The target is a DNA-binding protein from Bacteroidota, or possibly one domain of it: MSNVLIDSDIILDYFLDRKPFSDDSSKVLALCEIGKLKGFVTGIAIANIYYLLRKEHSPKSILQGIKDLLNFLDVIIVNKEVILQSIDSEFSDFEDALQNFSAENHGSINVIVTRNTKDYKKSKLSVLTPTMFLKTL

The starting minibinder is: SEEEYQRLAGDPKIRAIFAEADAVVEEARREGLSNSDVLFRLQIKMQMLRGLGRIEPEYADVALEAVLRSL

Backbone model:
């Protein structure tokens, strides 16, 4: 069973049905829901997802959607070590650094699933789009 | 359309999917959600069913359109 970090764009594609990406994003999340994958998300990603969805949706509906996701996704702790690694890193985007080092330091995560694989070129982990990840299964 | 909905509802598998959609809508209405929030919850349900391979994308769209017309 693969242990995967789910980047926030994948979850947004799912919540917002953002085509053409939402089909494969939904397949990845469905595999997590049935226990074929072990999916992880950071608390920082959850906060960003909430605020992006607030442009179009009520707090009640967004928080319920997030709660339902957490029935099958686990949350990675973003601690001081991760933050300091991210500050000192060569990642061009600080949030991407936080995602990456949370996943690397977890110790059991093998893959980052994201649409923005170029932003993760410095990662020690495998970094795949949903489409490419689904082909490895 | 209502005609497209009735044609697809003749299939027992499709009827089951439409029943799941109706259940989501009924629960969301009991919670007092706005029509926009009801549609958002239904959309998320349809996305998971697509991801599980339980429904084709075009049938998900028909279910969403039917709910839209009932609102």
């Amino acid at each position: 069973m693969s242990n995967v970090l789910i980047d926030s764009d994948i979850i947004l594609d799912y919540f917002l049905d953002r085509k053409p990406f939402s089909d494969d994003s939904s397949k990845v999340l469905a595999l997590c829901e049935i226990g074929k994958l072990k999916g992880f998300v950071t608390g920082i990603a959850i906060a960003n997802i909430y605020y992006l969805l607030r442009k179009e949706h009520s707090p009640k509906s967004i928080l319920q959607g997030i709660k339902d996701l957490l029935n099958f996704l686990d949350v990675i702790i973003v601690n001081k070590e991760v933050i300091l690694q991210s500050i000192d890193s060569e990642f061009s985007d600080f949030e991407d650094a936080l995602q990456n080092f949370s996943a690397e330091n977890h110790g059991s995560i093998n893959v980052i699933v994201t649409r923005n694989t170029k932003d993760y070129k410095k990662s020690k982990l495998s970094v795949l789009t949903p489409t490419m990840f689904l082909k490895t299964l | 359309s209502e005609e497209e909905y009735q044609r697809l509802a003749g299939d027992p598998k499709i009827r089951a999917i439409f029943a799941e959609a109706d259940a989501v809508v009924e629960e969301a209405r009991r919670e007092g959600l706005s029509n926009s929030d009801v549609l958002f919850r239904l959309q998320i349900k349809m996305q998971m069913l697509r991801g599980l391979g339980r429904i084709e994308p075009e049938y998900a769209d028909v279910a969403l359109e039917a709910v839209l017309r009932s609102l």

The site includes the target's Tyr14, Phe15 and Phe72, its acidic Asp17 and Asp23, and its polar His57, Ser58 and Ser61. The binder faces it mainly with helix 3. Nothing was measured: all structures and effects on binding are computed. Each variant mutates the working design, the best binder so far.

Assume Glu31 to Asp and Gln47 to Lys are introduced, where Glu31 has a backbone hydrogen bond with target Lys60 and Gln47 hydrogen-bonds to target Tyr14, Asp17 and Ser26. Is binding predicted to drop? Yes, steeply. No reliable complex emerges. Lysine may fit poorly where the shorter, neutral glutamine sits, though either mutation could be responsible.

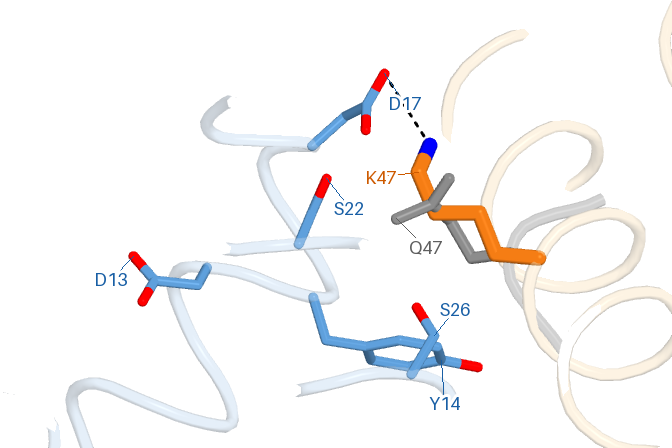
Gln47 to Lys near target Tyr14, Asp17 and Ser26, with the old side chain gray, the new one orange and target residues blue. The close-ups each come from a single predicted structure, whose polar contacts are dashed; the text counts only contacts that most of the models share.

Asp37 hydrogen-bonds to target Ser58 and Ser61, Met48 rests against target Tyr14, Ala30, Glu33 and Phe72, and Gly51 grazes target Ser26, Lys27 and Ala30. What would you expect from Asp37 to Gly, Met48 to Val and Gly51 to Lys? Probably much weaker binding. The binder's placement is uncertain; lost hydrogen bonds, shorter reach and crowding could all contribute.

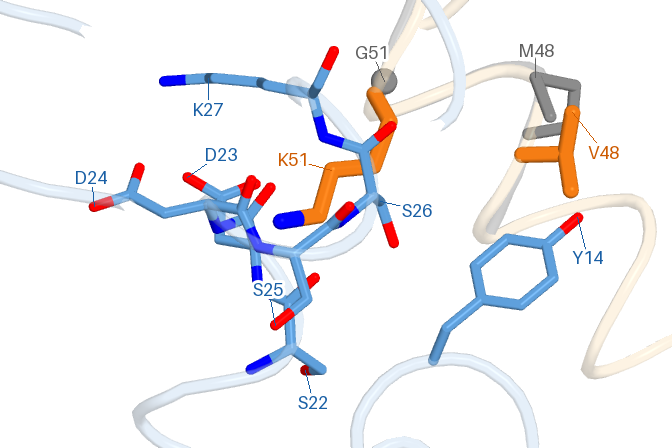
Met48 to Val and Gly51 to Lys, overlaid on the earlier pose, near target Tyr14, Ser26 and Lys27.

What happens with Asp37 to Tyr, at those target serines, plus Ile44 to Lys, which replaces a side chain lying against target Tyr14 and Phe15? Predicted binding deteriorates sharply, with no dependable pose. Burying a charge against aromatic rings is a plausible cost.

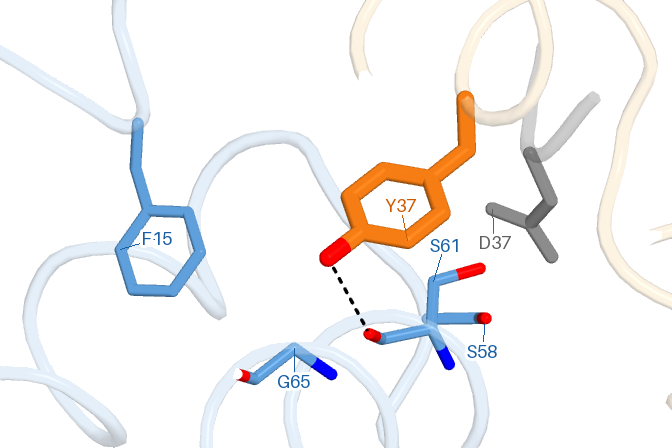
Asp37 to Tyr near target Ser58 and Ser61.

Phe40 contacts target Phe15, His57 and Ser61, Arg41 brushes target Gln64, and Arg50 forms salt bridges with target Asp17 and Asp23. Is Phe40 to Tyr with Arg41 to Trp and Arg50 to Ser better, worse or a tie? Far worse, by prediction. No convincing complex forms. Serine cannot supply salt bridges, and the larger rings may add crowding.

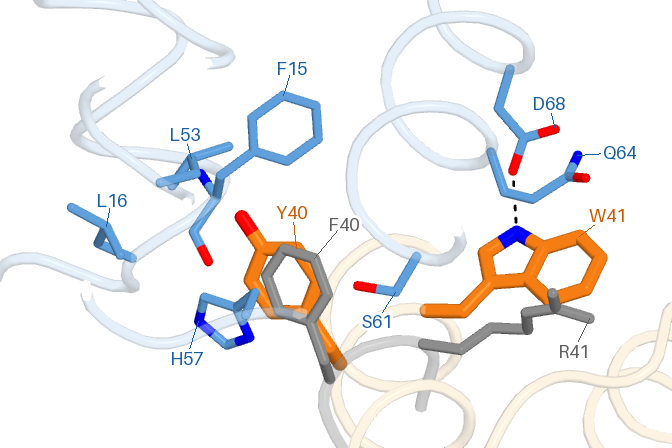
Phe40 to Tyr and Arg41 to Trp near target Phe15, His57 and Gln64.

Would Glu31 to Arg, Ile44 to Phe and Gln47 to Phe help or hurt, given that the old residues meet target Lys60, Phe15 and Tyr14, respectively? They are predicted to hurt badly, leaving the pose unresolved. The new rings may lack room, and arginine could repel the target lysine.

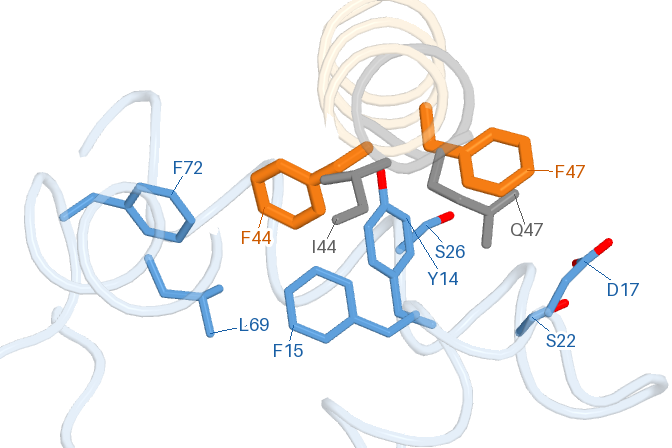
Gln47 to Phe and Ile44 to Phe near target Tyr14 and Phe15.

Suppose Ile44 to Lys, at the target's aromatic rings, accompanies Arg50 to Pro, at its aspartates. Is binding predicted to drop? Yes, greatly, and no trustworthy pose remains. Proline removes the positive charge and may also distort helix 3.

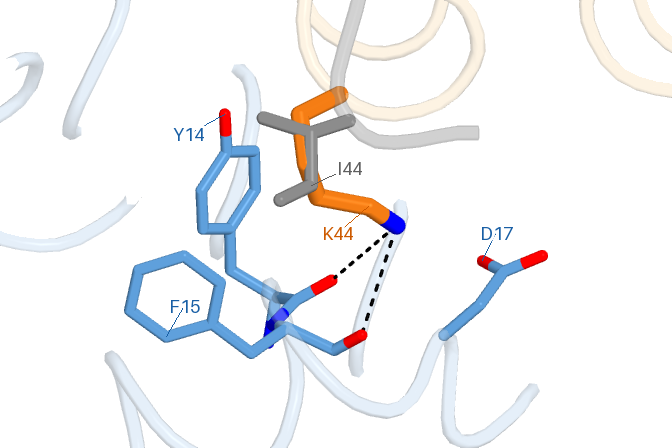
Ile44 to Lys near target Tyr14, Phe15 and Asp17.

What would you expect from Phe40 to Tyr and Met48 to Val, where the old residues cover target Phe15 and Phe72, respectively? Probably far weaker binding. The complex is too uncertain to read, but the added hydroxyl may not fit, and valine is shorter and less suited to helices than methionine.

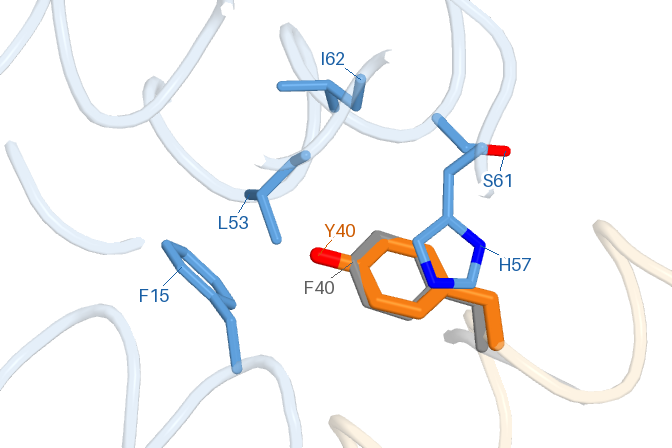
Phe40 to Tyr near target Phe15, Leu53 and His57.

Arg50 pairs with the target aspartates but also lies near target Lys19, while Leu64 in helix 4 makes no lasting contact. What happens with Arg50 to Lys and Leu64 to Ile? Binding probably improves, and this becomes the working design. Lys50 keeps the salt bridges without the close approach to Lys19, plausibly easing repulsion. Asp37 adds hydrogen bonds to target His57 and the Ser58 backbone, and Phe40 reaches target Leu53. Ile64 stays off the target, and its share is unknown.

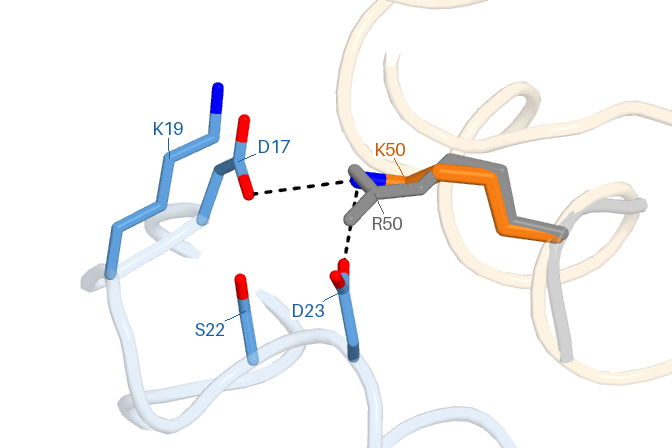
Arg50 to Lys near target Asp17, Lys19 and Asp23.

Both Ile44 and Gln47 lean on target Tyr14. Is Ile44 to Phe with Gln47 to Tyr better, worse or a tie? Much worse, as modelled, with no credible pose. Rings on adjacent helical turns may again be too bulky.

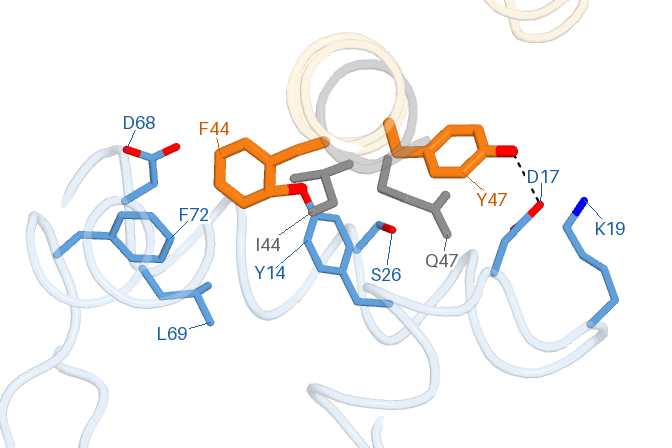
Gln47 to Tyr and Ile44 to Phe near target Tyr14, Asp17 and Phe72.

Glu31 now forms a salt bridge with target Lys60, and Gln47 still bonds to target Tyr14, Asp17 and Ser26. Would Glu31 to Phe and Gln47 to Arg help or hurt? They are expected to hurt severely. No pose is reliable. Phenylalanine gives up the charge pair, and arginine may be too long despite the nearby acid.

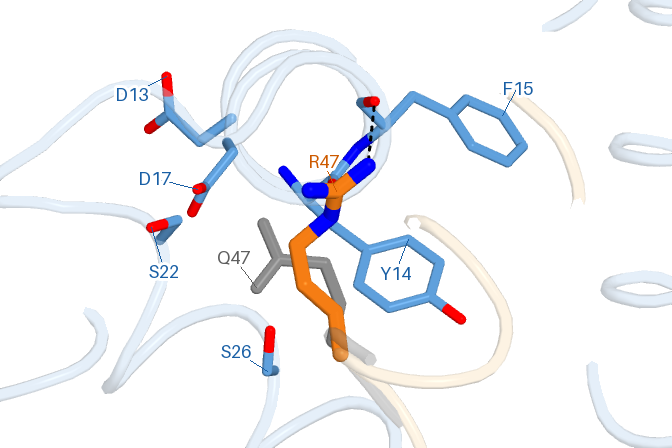
Gln47 to Arg near target Tyr14, Asp17 and Ser26.

Assume Arg41, just grazing target Ser61 and Gln64, becomes Tyr, and Ile44, against target Tyr14 and Phe15, becomes Val. Is binding predicted to drop? Yes, clearly. Tyr41 meets target Gln64 and hydrogen-bonds to target Asp68, while Val44 retains its partners. However, Asp37 and Phe40 lose their recently gained contacts, and binder Glu27 approaches the like-charged Asp68, suggesting an unfavorable shift.

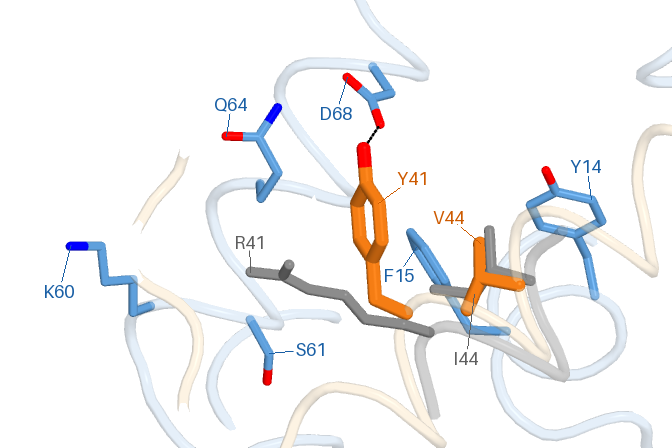
Ile44 to Val and Arg41 to Tyr near target Tyr14, Phe15, Gln64 and Asp68.

Ser36 hydrogen-bonds to target Glu56 and His57, Gln43 skims target Phe15, Leu16 and Asp17, and Ile44 covers the aromatic pair. What would you expect from Ser36 to Asn, Gln43 to Leu and Ile44 to Gln? Probably much weaker binding. Asn36 loses the hydrogen bonds, Leu43 sets a nonpolar group against Asp17, and Gln44 keeps Phe15 but loses Tyr14. Each is a plausible cost.

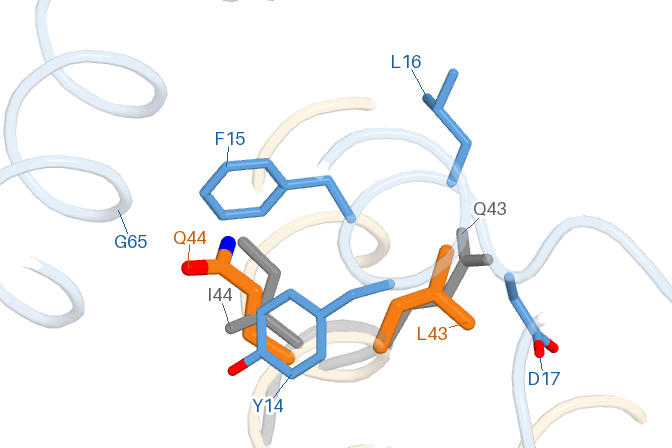
Ile44 to Gln and Gln43 to Leu near target Tyr14, Phe15 and Asp17.

Phe40 touches target Phe15, Leu53, His57 and Ser61, Gln43 skims the target's Asp17 region, and Gln47 retains its hydrogen bonds. What happens with Phe40 to Leu, Gln43 to Lys and Gln47 to Gly? Binding probably improves, and all three carry forward. Leu40 loses only Leu53, Lys43 lies against target Leu16 and Asp17, and Gly47 makes little contact. Ser36 and Ile44 gain backbone hydrogen bonds with target His57 and Tyr14, respectively. Less bulk may let the helix settle closer, though no mutation can be credited alone.

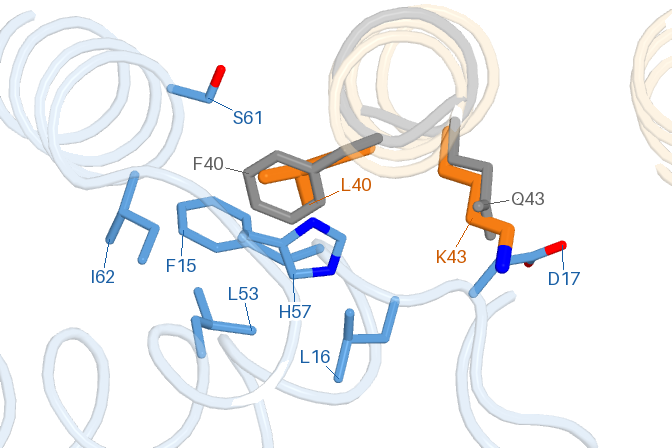
Phe40 to Leu and Gln43 to Lys near target Phe15, Leu16, Asp17 and His57.

Neither Glu58 nor Ala60, in binder helix 4, steadily touches the target. Is Glu58 to Pro with Ala60 to His better, worse or a tie? Better, by prediction, so both join the working design. Pro58 stays clear and His60 only brushes target Asp17, so the contacts do not explain the gain.

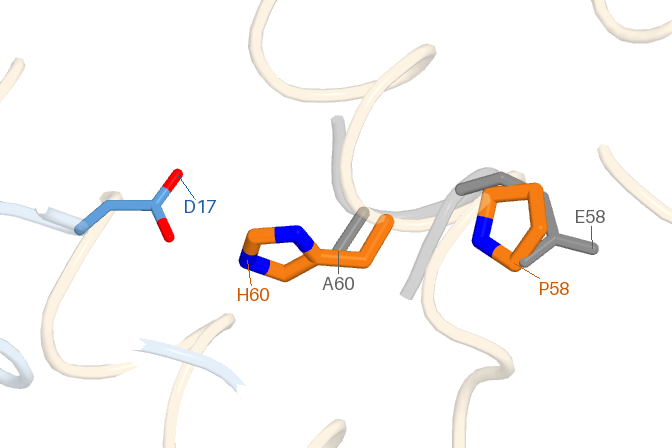
Ala60 to His and Glu58 to Pro, with target Asp17.

Leu40 contacts target Phe15, His57 and Ser61, while Lys43 lies along target Leu16 and Asp17 and now hydrogen-bonds to the Leu16 backbone. Would Leu40 to Phe and Lys43 to Arg help or hurt? They are predicted to hurt greatly. Phe40 adds target Leu16 and Leu53, but Arg43 loses Leu16, and Ser36 trades its backbone bond with target His57 for a side-chain one. The larger residues may unseat the helix.

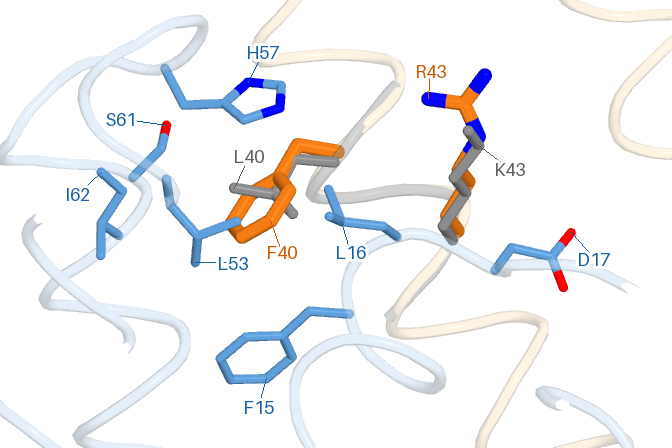
Leu40 to Phe and Lys43 to Arg near target Phe15, Leu16, Asp17 and Leu53.

Suppose Leu33, a loop residue grazing target Ser61, becomes Val, and Asp37, bonded to target His57, Ser58 and Ser61, becomes Pro. Is binding predicted to drop? Yes, sharply, without a dependable pose. Proline's side chain cannot make those hydrogen bonds, which is the likelier cause.

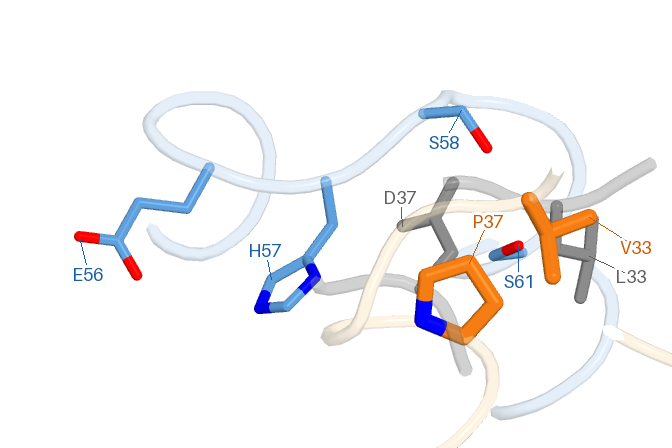
Asp37 to Pro and Leu33 to Val, overlaid on the earlier pose, near target His57, Ser58 and Ser61.

What would you expect from Ser36 to Ala and Ile44 to Met, where Ser36 bonds to target Glu56 and His57 and Ile44 covers target Tyr14 and Phe15? Probably weaker binding. Ala36 loses its hydrogen bonds. Met44 keeps the backbone bond with Tyr14 but packs against target Phe15 and Gly65 instead of Tyr14. Either loss could matter.

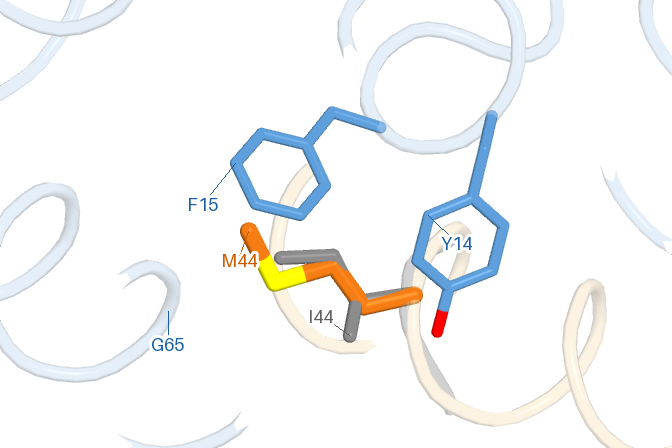
Ile44 to Met near target Tyr14, Phe15 and Gly65.

Gly51 skims target Ser26, Lys27 and Ala30, while Asp61 forms a salt bridge with target Lys19 near the like-charged Asp17. What happens with Gly51 to Ala and Asp61 to Asn? Predicted binding deteriorates severely, and the pose becomes unreliable. Even a methyl group may crowd position 51, or the missing charge may be responsible.

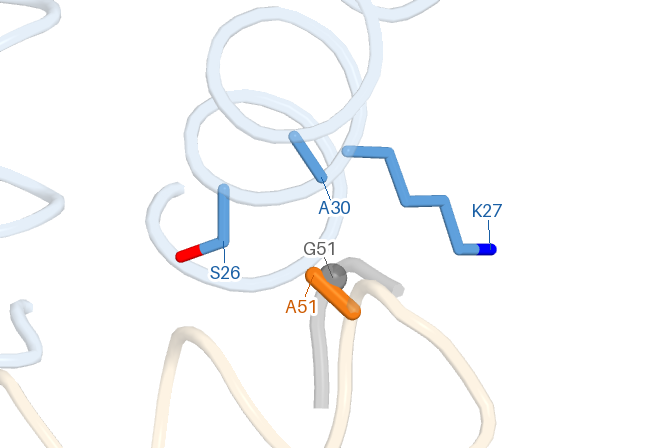
Gly51 to Ala near target Ser26, Lys27 and Ala30.

The best design carries Leu40, Lys43, Gly47, Lys50, Pro58, His60 and Ile64, and is predicted to bind far better than the start, with a confidently modelled interface: SEEEYQRLAGDPKIRAIFAEADAVVEEARREGLSNSDVLLRLKIKMGMLKGLGRIEPPYHDVAIEAVLRSL

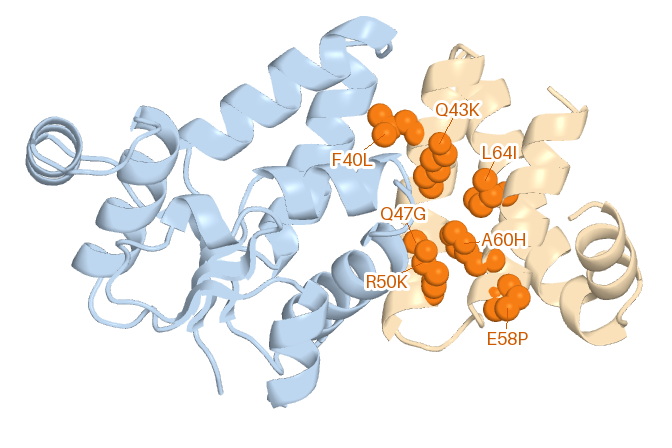
The final complex, with the target pale blue, the binder pale orange and side chains that differ from the start as orange spheres.

For this target, the predictions favor a close-fitting helix 3 with nonpolar Leu40, Ile44 and Met48 over target Phe15, Tyr14 and Phe72. At one end, small polar Ser36 and Asp37 hydrogen-bond to the target's stretch from Glu56 to Ser61. Lysines at binder positions 43 and 50 suit the acidic patch of target Asp17 and Asp23, while binder Asp61 pairs with target Lys19. Glycine is favored at binder positions 47 and 51.

Because mutations always came in groups, these preferences are inferences. The predictions argue against rings or long charged side chains at binder position 47, replacing Ile44, shortening Met48, adding bulk at 40 or 51, and giving up the hydrogen bonds at 36 and 37 or the positive charge at 50.